Recognition of a bacterial HU protein by a minibinder

A phenylalanine near the end of an HU family DNA-binding protein from Bacteroidota offers a partner two things at once: a ring to pack against and a stretch of strand backbone to pair with. Hydrophobic residues gather around the ring, while lysines and arginines line the strand. This protein is the target of a 94-residue minibinder. None of the binders described here has been made or assayed, and all structures and effects on binding are predictions.

Target sequence: MNKADLIAAMAAESGLSKVDSKKALDAFLAATTKALKKGERVTLVGFGSFVVGKRGERTGRNPRTGATIKIKAKKVVKFRPSIKL

Starting binder: GSDDDKKKLLDLAFILIMIAGLIALALKKDNDDDDEIDFEIEMALDPDDPDEIKEDAKKNVKKLEKAVKKHGGSPAAQKALKGAKAIVKEIEKV

Folding the sequences together gives this model.
């Protein structure tokens, strides 16, 4: 199942056109991404939850010069499926 | 480099996460043992570093593939896994 297949399934389930279903999916992705970038949790009861975490945050130094060798910290999304349906 | 490419990359990464959730739910319904289907998907959110998003996508698909093989996935789980692989190919093209 790809994005196009998902849109077609949403249209069939909702009775909306494929165009309107694509707009709805795009809006959901945008709204969820925006919330996660703010550090907010997004929970879909019966499906799972999205939380923001951090990964790869490191600093190193050259002890002779004091120069910092940096590895960028990154925000990540963690998704855990819900066990309650 | 444009906002369009960055948005496309983030949309694809998020869709991969959604498919992973669908695979987990399908595997859980096919098996009565919750303990064997407990995995977590992790994706970078920084579109200015697309290589990490691409690497995460490949790691997540490998994790999903192992889970489907381990649990004897239903046709629905196999179809969703095929969809996840297609999304990773799209991510790599960005």
């Amino acid at each position: 199942m790809n994005k196009a297949d998902l849109i077609a399934a949403m249209a069939a389930e909702s009775g909306l056109s494929k165009v309107d279903s694509k707009k709805a999916l795009d809006a959901f992705l945008a709204a969820t991404t925006k919330a996660l970038k703010k550090g907010e949790r997004v929970t879909l009861v019966g499906f799972g939850s999205f939380v923001v975490g951090k990964r790869g945050e490191r600093t190193g130094r050259n002890p002779r010069t004091g120069a910092t060798i940096k590895i960028k910290a990154k925000k990540v999304v963690k998704f855990r499926p819900s066990i309650k349906l | 480099g444009s906002d369009d490419d960055k948005k496309k990359l983030l949309d694809l990464a998020f869709i991969l996460i959604m498919i992973a959730g669908l695979i987990a739910l399908a595997l859980k319904k096919d098996n009565d043992d919750d303990d064997e289907i407990d995995f977590e998907i992790e994706m970078a959110l920084d579109p200015d570093d697309p290589d990490e998003i691409k690497e995460d996508a490949k790691k997540n698909v490998k994790k999903l593939e192992k889970a489907v093989k381990k649990h004897g996935g239903s046709p629905a789980a196999q179809k969703a896994l095929k969809g996840a692989k297609a999304i990773v190919k799209e991510i790599e093209k960005v």

The phenylalanine is target Phe79. Binder strand residues Ile41 and Met43 form backbone hydrogen bonds with it and with target Val77, respectively. The binder's first helix covers target Phe28, Leu29, Phe47 and Phe50, and acidic binder residues meet target Arg55, Lys74 and Arg80. Each variant is built on and compared with the working design, the best so far, which is initially the starting binder.

The variant K29H/E40D/L45K/E52R alters binder Lys29, which touches target Leu85; Glu40, paired with target Arg80; Leu45, resting on target Val76 and Val77; and Glu52, paired with target Arg55 and Lys74. It ranks worse and cannot be placed reliably on the target. Added positive charge near a basic surface is a plausible cause, though no replacement is isolated.

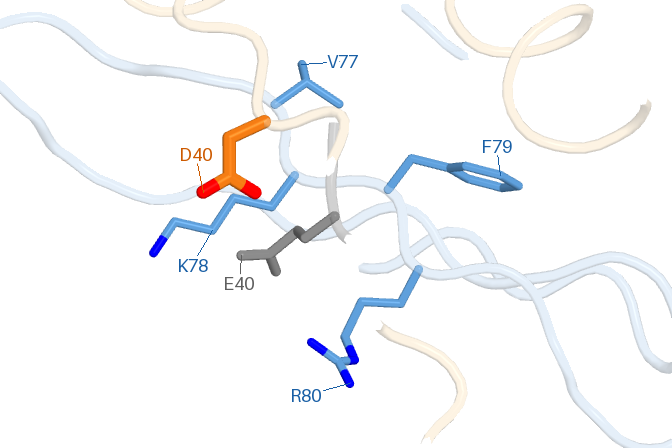
E40D laid onto the earlier pose, with the old side chain gray, the new one orange, and target Val77, Lys78, Phe79 and Arg80 blue. Dashes in these pictures mark polar contacts in a single prediction; the description keeps to bonds found in a majority of the models.

In F14E/I17F/I41T/D56A, the outgoing Phe14 and Ile17 cover the patch around target Phe50, Ile41 pairs with the target strand, and Asp56 forms a salt bridge with target Arg55. The combination is predicted to be deleterious. Its binding geometry is uncertain, but burying a carboxylate among hydrophobic residues could be costly.

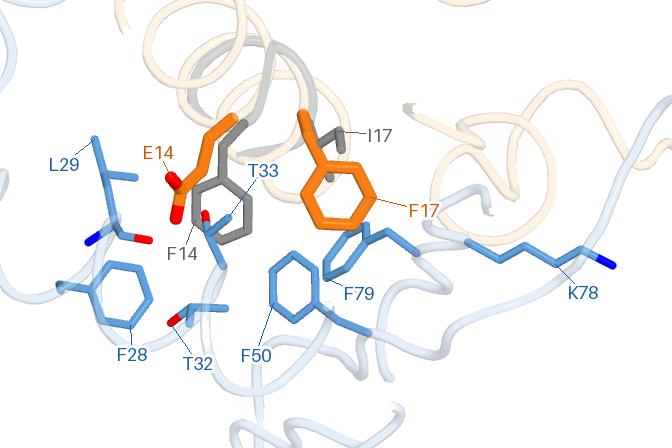
F14E and I17F laid onto the earlier pose, near target Phe28, Leu29, Phe50 and Phe79.

M18W enlarges a residue of the binder's first helix that lies against target Phe28. The replacement is predicted to be neutral, and methionine stays. No dependable structure emerges to show how the indole would fit.

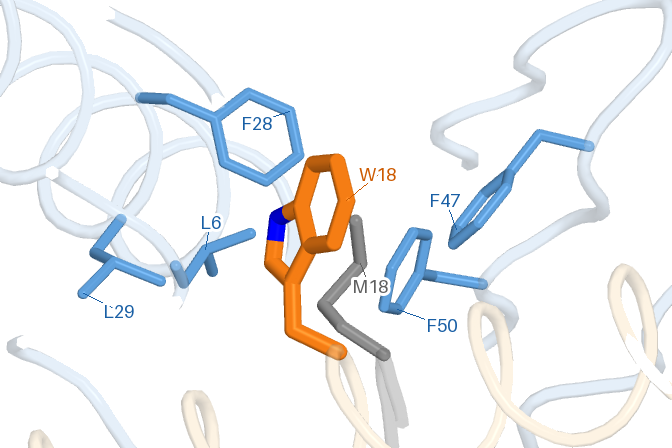
M18W among target Leu6, Phe28, Leu29, Phe47 and Phe50.

I17Y replaces the neighboring isoleucine, which contacts target Phe50, Val77 and Phe79. This variant ranks better and becomes the working design. Tyrosine keeps those partners and adds a hydrogen bond to the backbone of target Val77. Binder Ala20 also reaches target Phe79, although some contacts with target Leu85 and Val76 lapse. The likely advantage is a ring suited to the aromatic patch, tipped with a hydroxyl that finds a polar partner at its edge.

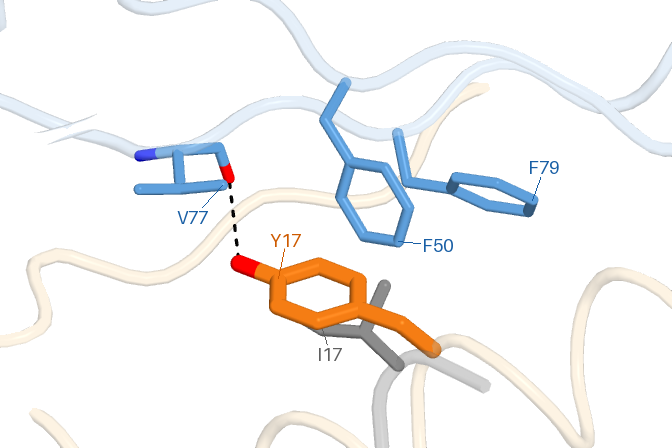
I17Y with target Phe50, Val77 and Phe79.

A44D puts an acid on the binder strand, where alanine only grazes target Arg55 and Lys74 through Val76. It is predicted to be deleterious. Asp44 gains a salt bridge to target Lys74, but binder Asp46 loses its own and binder Glu52 stops packing against that lysine. The new acid may simply compete for a charge that already has partners.

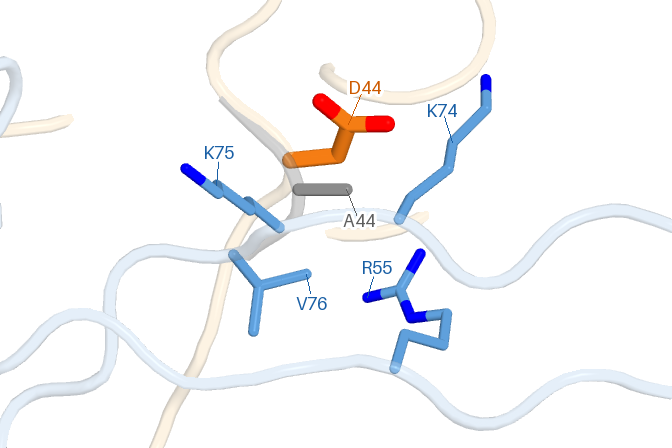
A44D beside target Arg55, Lys74, Lys75 and Val76.

F14Y/E40R/D49Q/E52M changes binder Phe14, now against target Leu29, Thr33, Leu36 and Phe50, together with acids that engage target Arg80, Lys74 and Arg55. The variant ranks far worse, with no trustworthy placement. Removing or reversing these charges probably spoils the electrostatic match, though the added hydroxyl may contribute.

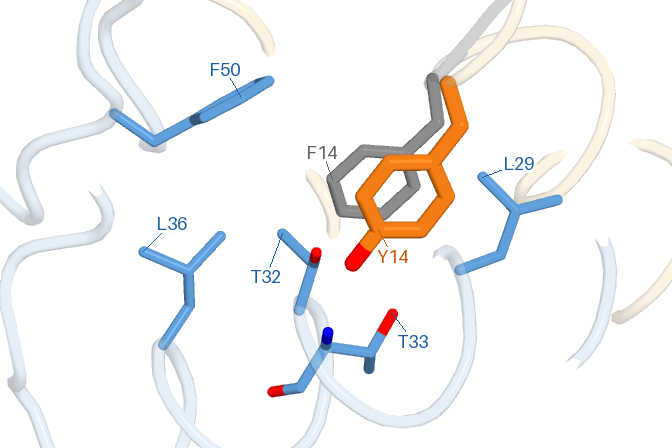
F14Y laid onto the earlier pose, near target Leu29, Thr33, Leu36 and Phe50.

Of the residues replaced in D3S/K28Q/P50A/N60S, only binder Lys28 has a steady contact, a hydrogen bond to the backbone of target Lys84. The set is predicted to be beneficial and is carried forward. Gln28 lies against target Ile83 and Leu85, and binder Ala24, Leu25 and Lys29 gain contacts on the same terminal segment. Closer packing there may explain the gain, but the other replacements could share the credit.

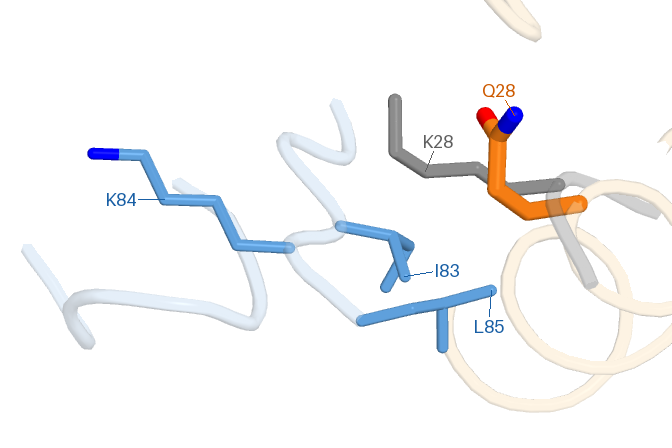
K28Q with target Ile83, Lys84 and Leu85.

E40D, now alone, shortens the binder loop glutamate that lies along target Lys78 and bridges to target Arg80. It ranks worse. Aspartate retains both interactions, while binder Ala24 loses touch with target Ile83. The local contacts do not explain the result; glutamate's longer reach may allow a more comfortable geometry.

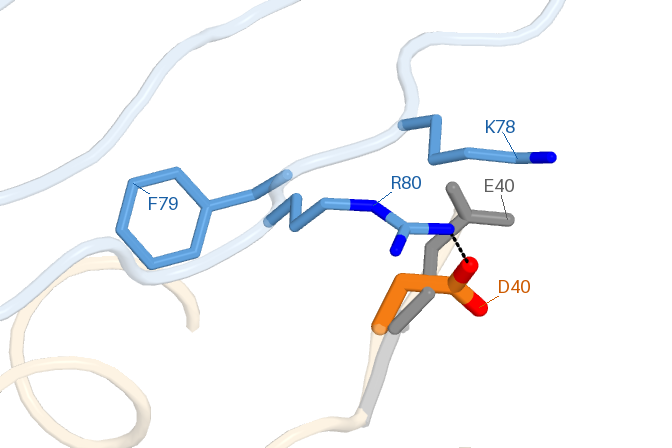
E40D with target Lys78, Phe79 and Arg80.

D11S/L25G/E40W/L45Q replaces the binder acids paired with target Lys3 and Arg80, a leucine touching target Ile83, and a leucine against target Lys37, Lys75 and Val77. The predicted effect is strongly deleterious, and the complex is poorly defined. Lost charge pairs, reduced hydrophobic contact and a helix-weakening glycine are all possible causes.

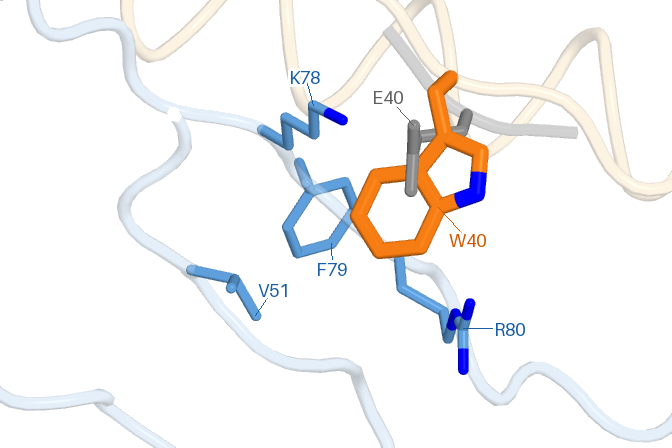
E40W near target Val51, Lys78, Phe79 and Arg80.

L10A/L22M/L25K/K29V falls within the binder's first helix. Leu10 skims target Thr33, Leu22 skims target Met1 and Phe47, and Leu25 and Lys29 touch target Ile83 and Leu85, respectively. The variant ranks better and becomes the working design. Met22 now meets target Met1, Lys25 still touches target Ile83, and binder Leu45 gains target Leu36, while Ala10 and Val29 have no steady partners. Improved packing may help, but cannot be assigned to any one replacement.

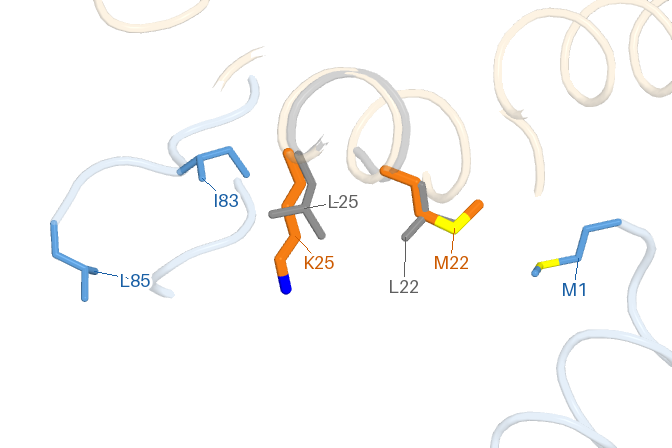
L22M and L25K with target Met1, Ile83 and Leu85.

D49V replaces a binder loop aspartate that sits against target Lys74 in a salt bridge. The variant ranks far worse. Valine makes no lasting contact, and the links from binder Asp38 to target Arg80 and from binder Leu45 to target Leu36 also disappear. This suggests that the charge pair helps position the binder well beyond its own loop.

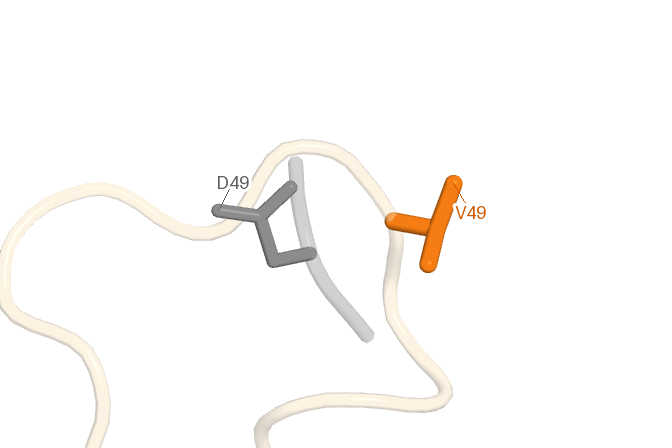
D49V, with the old binder laid onto the new pose and no target residue near enough to draw.

E55K reverses a charge on the binder's second helix, at a position without a steady target partner. It is predicted to be neutral and is not retained. Lysine finds no partner either, so charge appears to matter little here.

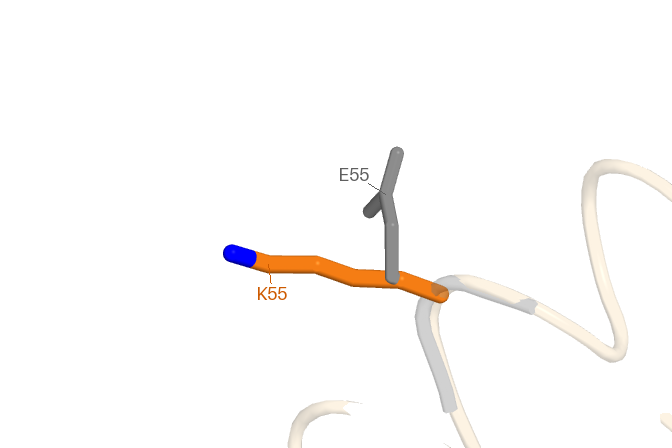
E55K, with no target residue near enough to draw.

F14V shrinks the binder helix residue that now contacts target Phe28 and Leu29. The replacement is predicted to be beneficial and joins the working design. Valine sits against target Leu29 and Thr32, and binder Asp11 and Ile15 also reach that leucine. Target Lys3 loses its salt bridge with binder Asp11, but also an unfavorable closeness to binder Lys7. The smaller side chain probably lets the helix settle more snugly.

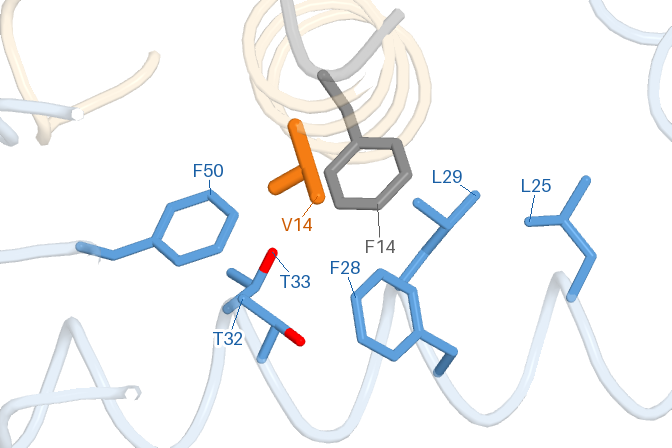
F14V near target Phe28, Leu29, Thr32 and Phe50.

In A10K/I15V/D38E/D49N, the original Ala10 brushes target Thr33, Ile15 contacts target Lys3 and Leu29, and the aspartates pair with target Arg80 and Lys74. The result ranks far worse. Val15 touches target Asn2 and Lys3, the other new residues lack steady contacts, and binder Tyr17 no longer packs against target Val77. Losing the charge at position 49 is a likely contributor, given the behavior of D49V.

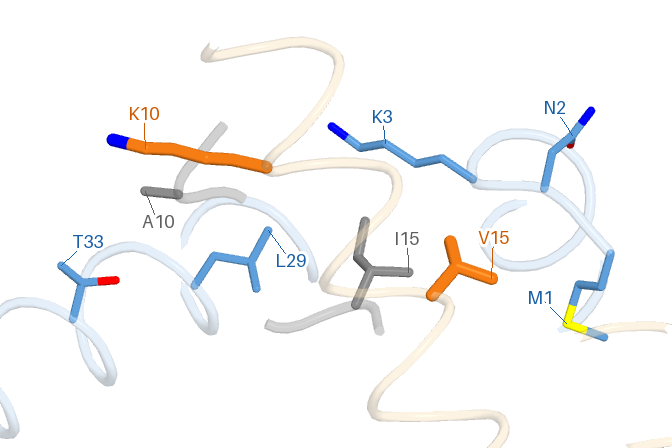
I15V and A10K near target Asn2, Lys3, Leu29 and Thr33.

V14A/Y17I/F39I/I41V trims binder Val14 at target Leu29 and Thr32, Tyr17 in the aromatic patch, Phe39 at target Pro81, and the strand-pairing Ile41. It is predicted to be strongly deleterious. No reliable arrangement is found, but thinner packing and loss of the tyrosine hydrogen bond could both contribute.

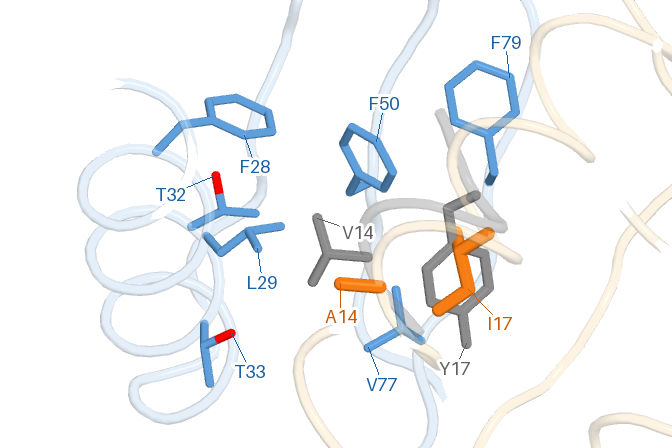
Y17I and V14A near target Leu29, Thr32, Phe50, Val77 and Phe79.

I15M/M22I/I41E/L45V changes binder Ile15, against target Lys3 and Leu29; Met22, now only lightly touching the target; and Ile41 and Leu45, whose backbones bond to target Phe79 and Lys75. Leu45 also contacts target Leu36 and Val77. This variant ranks far worse, and its position on the target is unresolved. Although the backbone groups remain, the new side chains may support strand pairing less well.

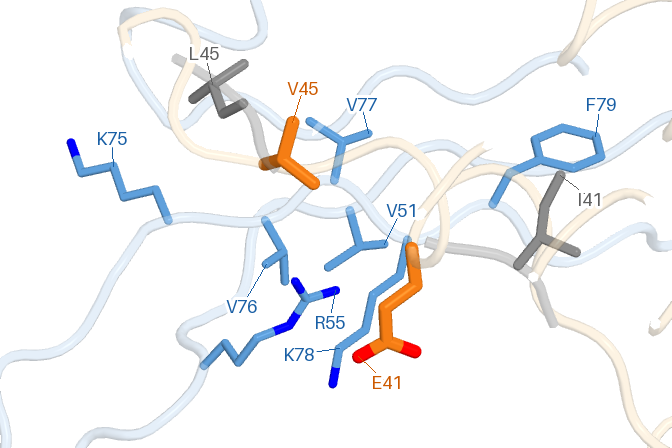
L45V and I41E laid onto the earlier pose, along target Lys75 through Phe79.

E40Y substitutes an aromatic ring for the binder glutamate that contacts target Lys78 and Arg80. On its own, it is predicted to be strongly deleterious. The new contacts cannot be read with confidence, but tyrosine lacks the negative charge that presumably suits these basic neighbors.

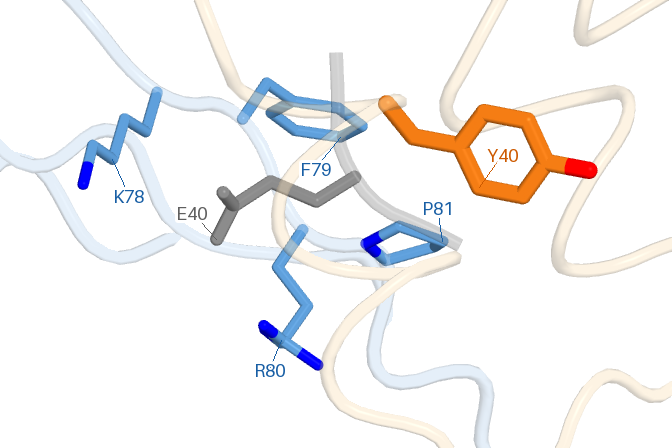
E40Y laid onto the earlier pose, beside target Lys78, Phe79, Arg80 and Pro81.

D38E lengthens another binder loop acid paired with target Arg80. It ranks about the same, and aspartate is kept. Glu38 holds no steady contact, which suggests that this salt bridge is dispensable while binder Glu40 serves the same arginine.

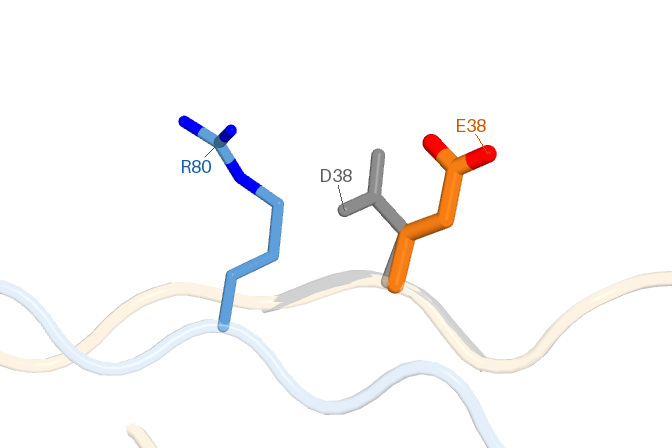
D38E with target Arg80.

The best design overall is the one reached with F14V, carrying D3S/L10A/F14V/I17Y/L22M/L25K/K28Q/K29V/P50A/N60S. It ranks far better than the starting binder, and its interface is predicted with confidence.

Final binder: GSSDDKKKLADLAVILYMIAGMIAKALQVDNDDDDEIDFEIEMALDPDDADEIKEDAKKSVKKLEKAVKKHGGSPAAQKALKGAKAIVKEIEKV

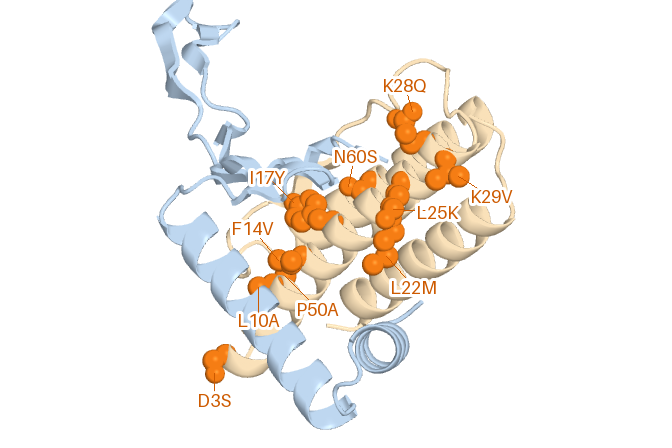
The final complex, with the target pale blue, the binder pale orange, and side chains that differ from the start as orange spheres.

Against this target, the predictions favor a helix fitted to the hydrophobic patch and a strand paired with the target's own. Binder position 17 favors tyrosine, which packs among target Phe50, Val77 and Phe79 while bonding to the backbone, and position 14 favors compact valine over phenylalanine. Binder Ile15 and Met18 complete that face, while Ile41, Met43 and Leu45 supply the backbone pairing. Packing from binder positions 24, 25 and 28 onto target Ile83 and Leu85 also appears useful, although the evidence comes from combined replacements.

Around this core, the predictions favor well-placed acids: glutamate at binder position 40 for target Arg80 and aspartate at 49 for target Lys74, with binder Glu42, Glu52 and Asp56 retained opposite target Arg55. They disfavor removing the charge at 40 or 49, shortening Glu40, and crowding target Lys74 with another acid at binder position 44. Charged side chains at binder positions 14, 41 and 45 also seem best avoided, though each appears only alongside other replacements.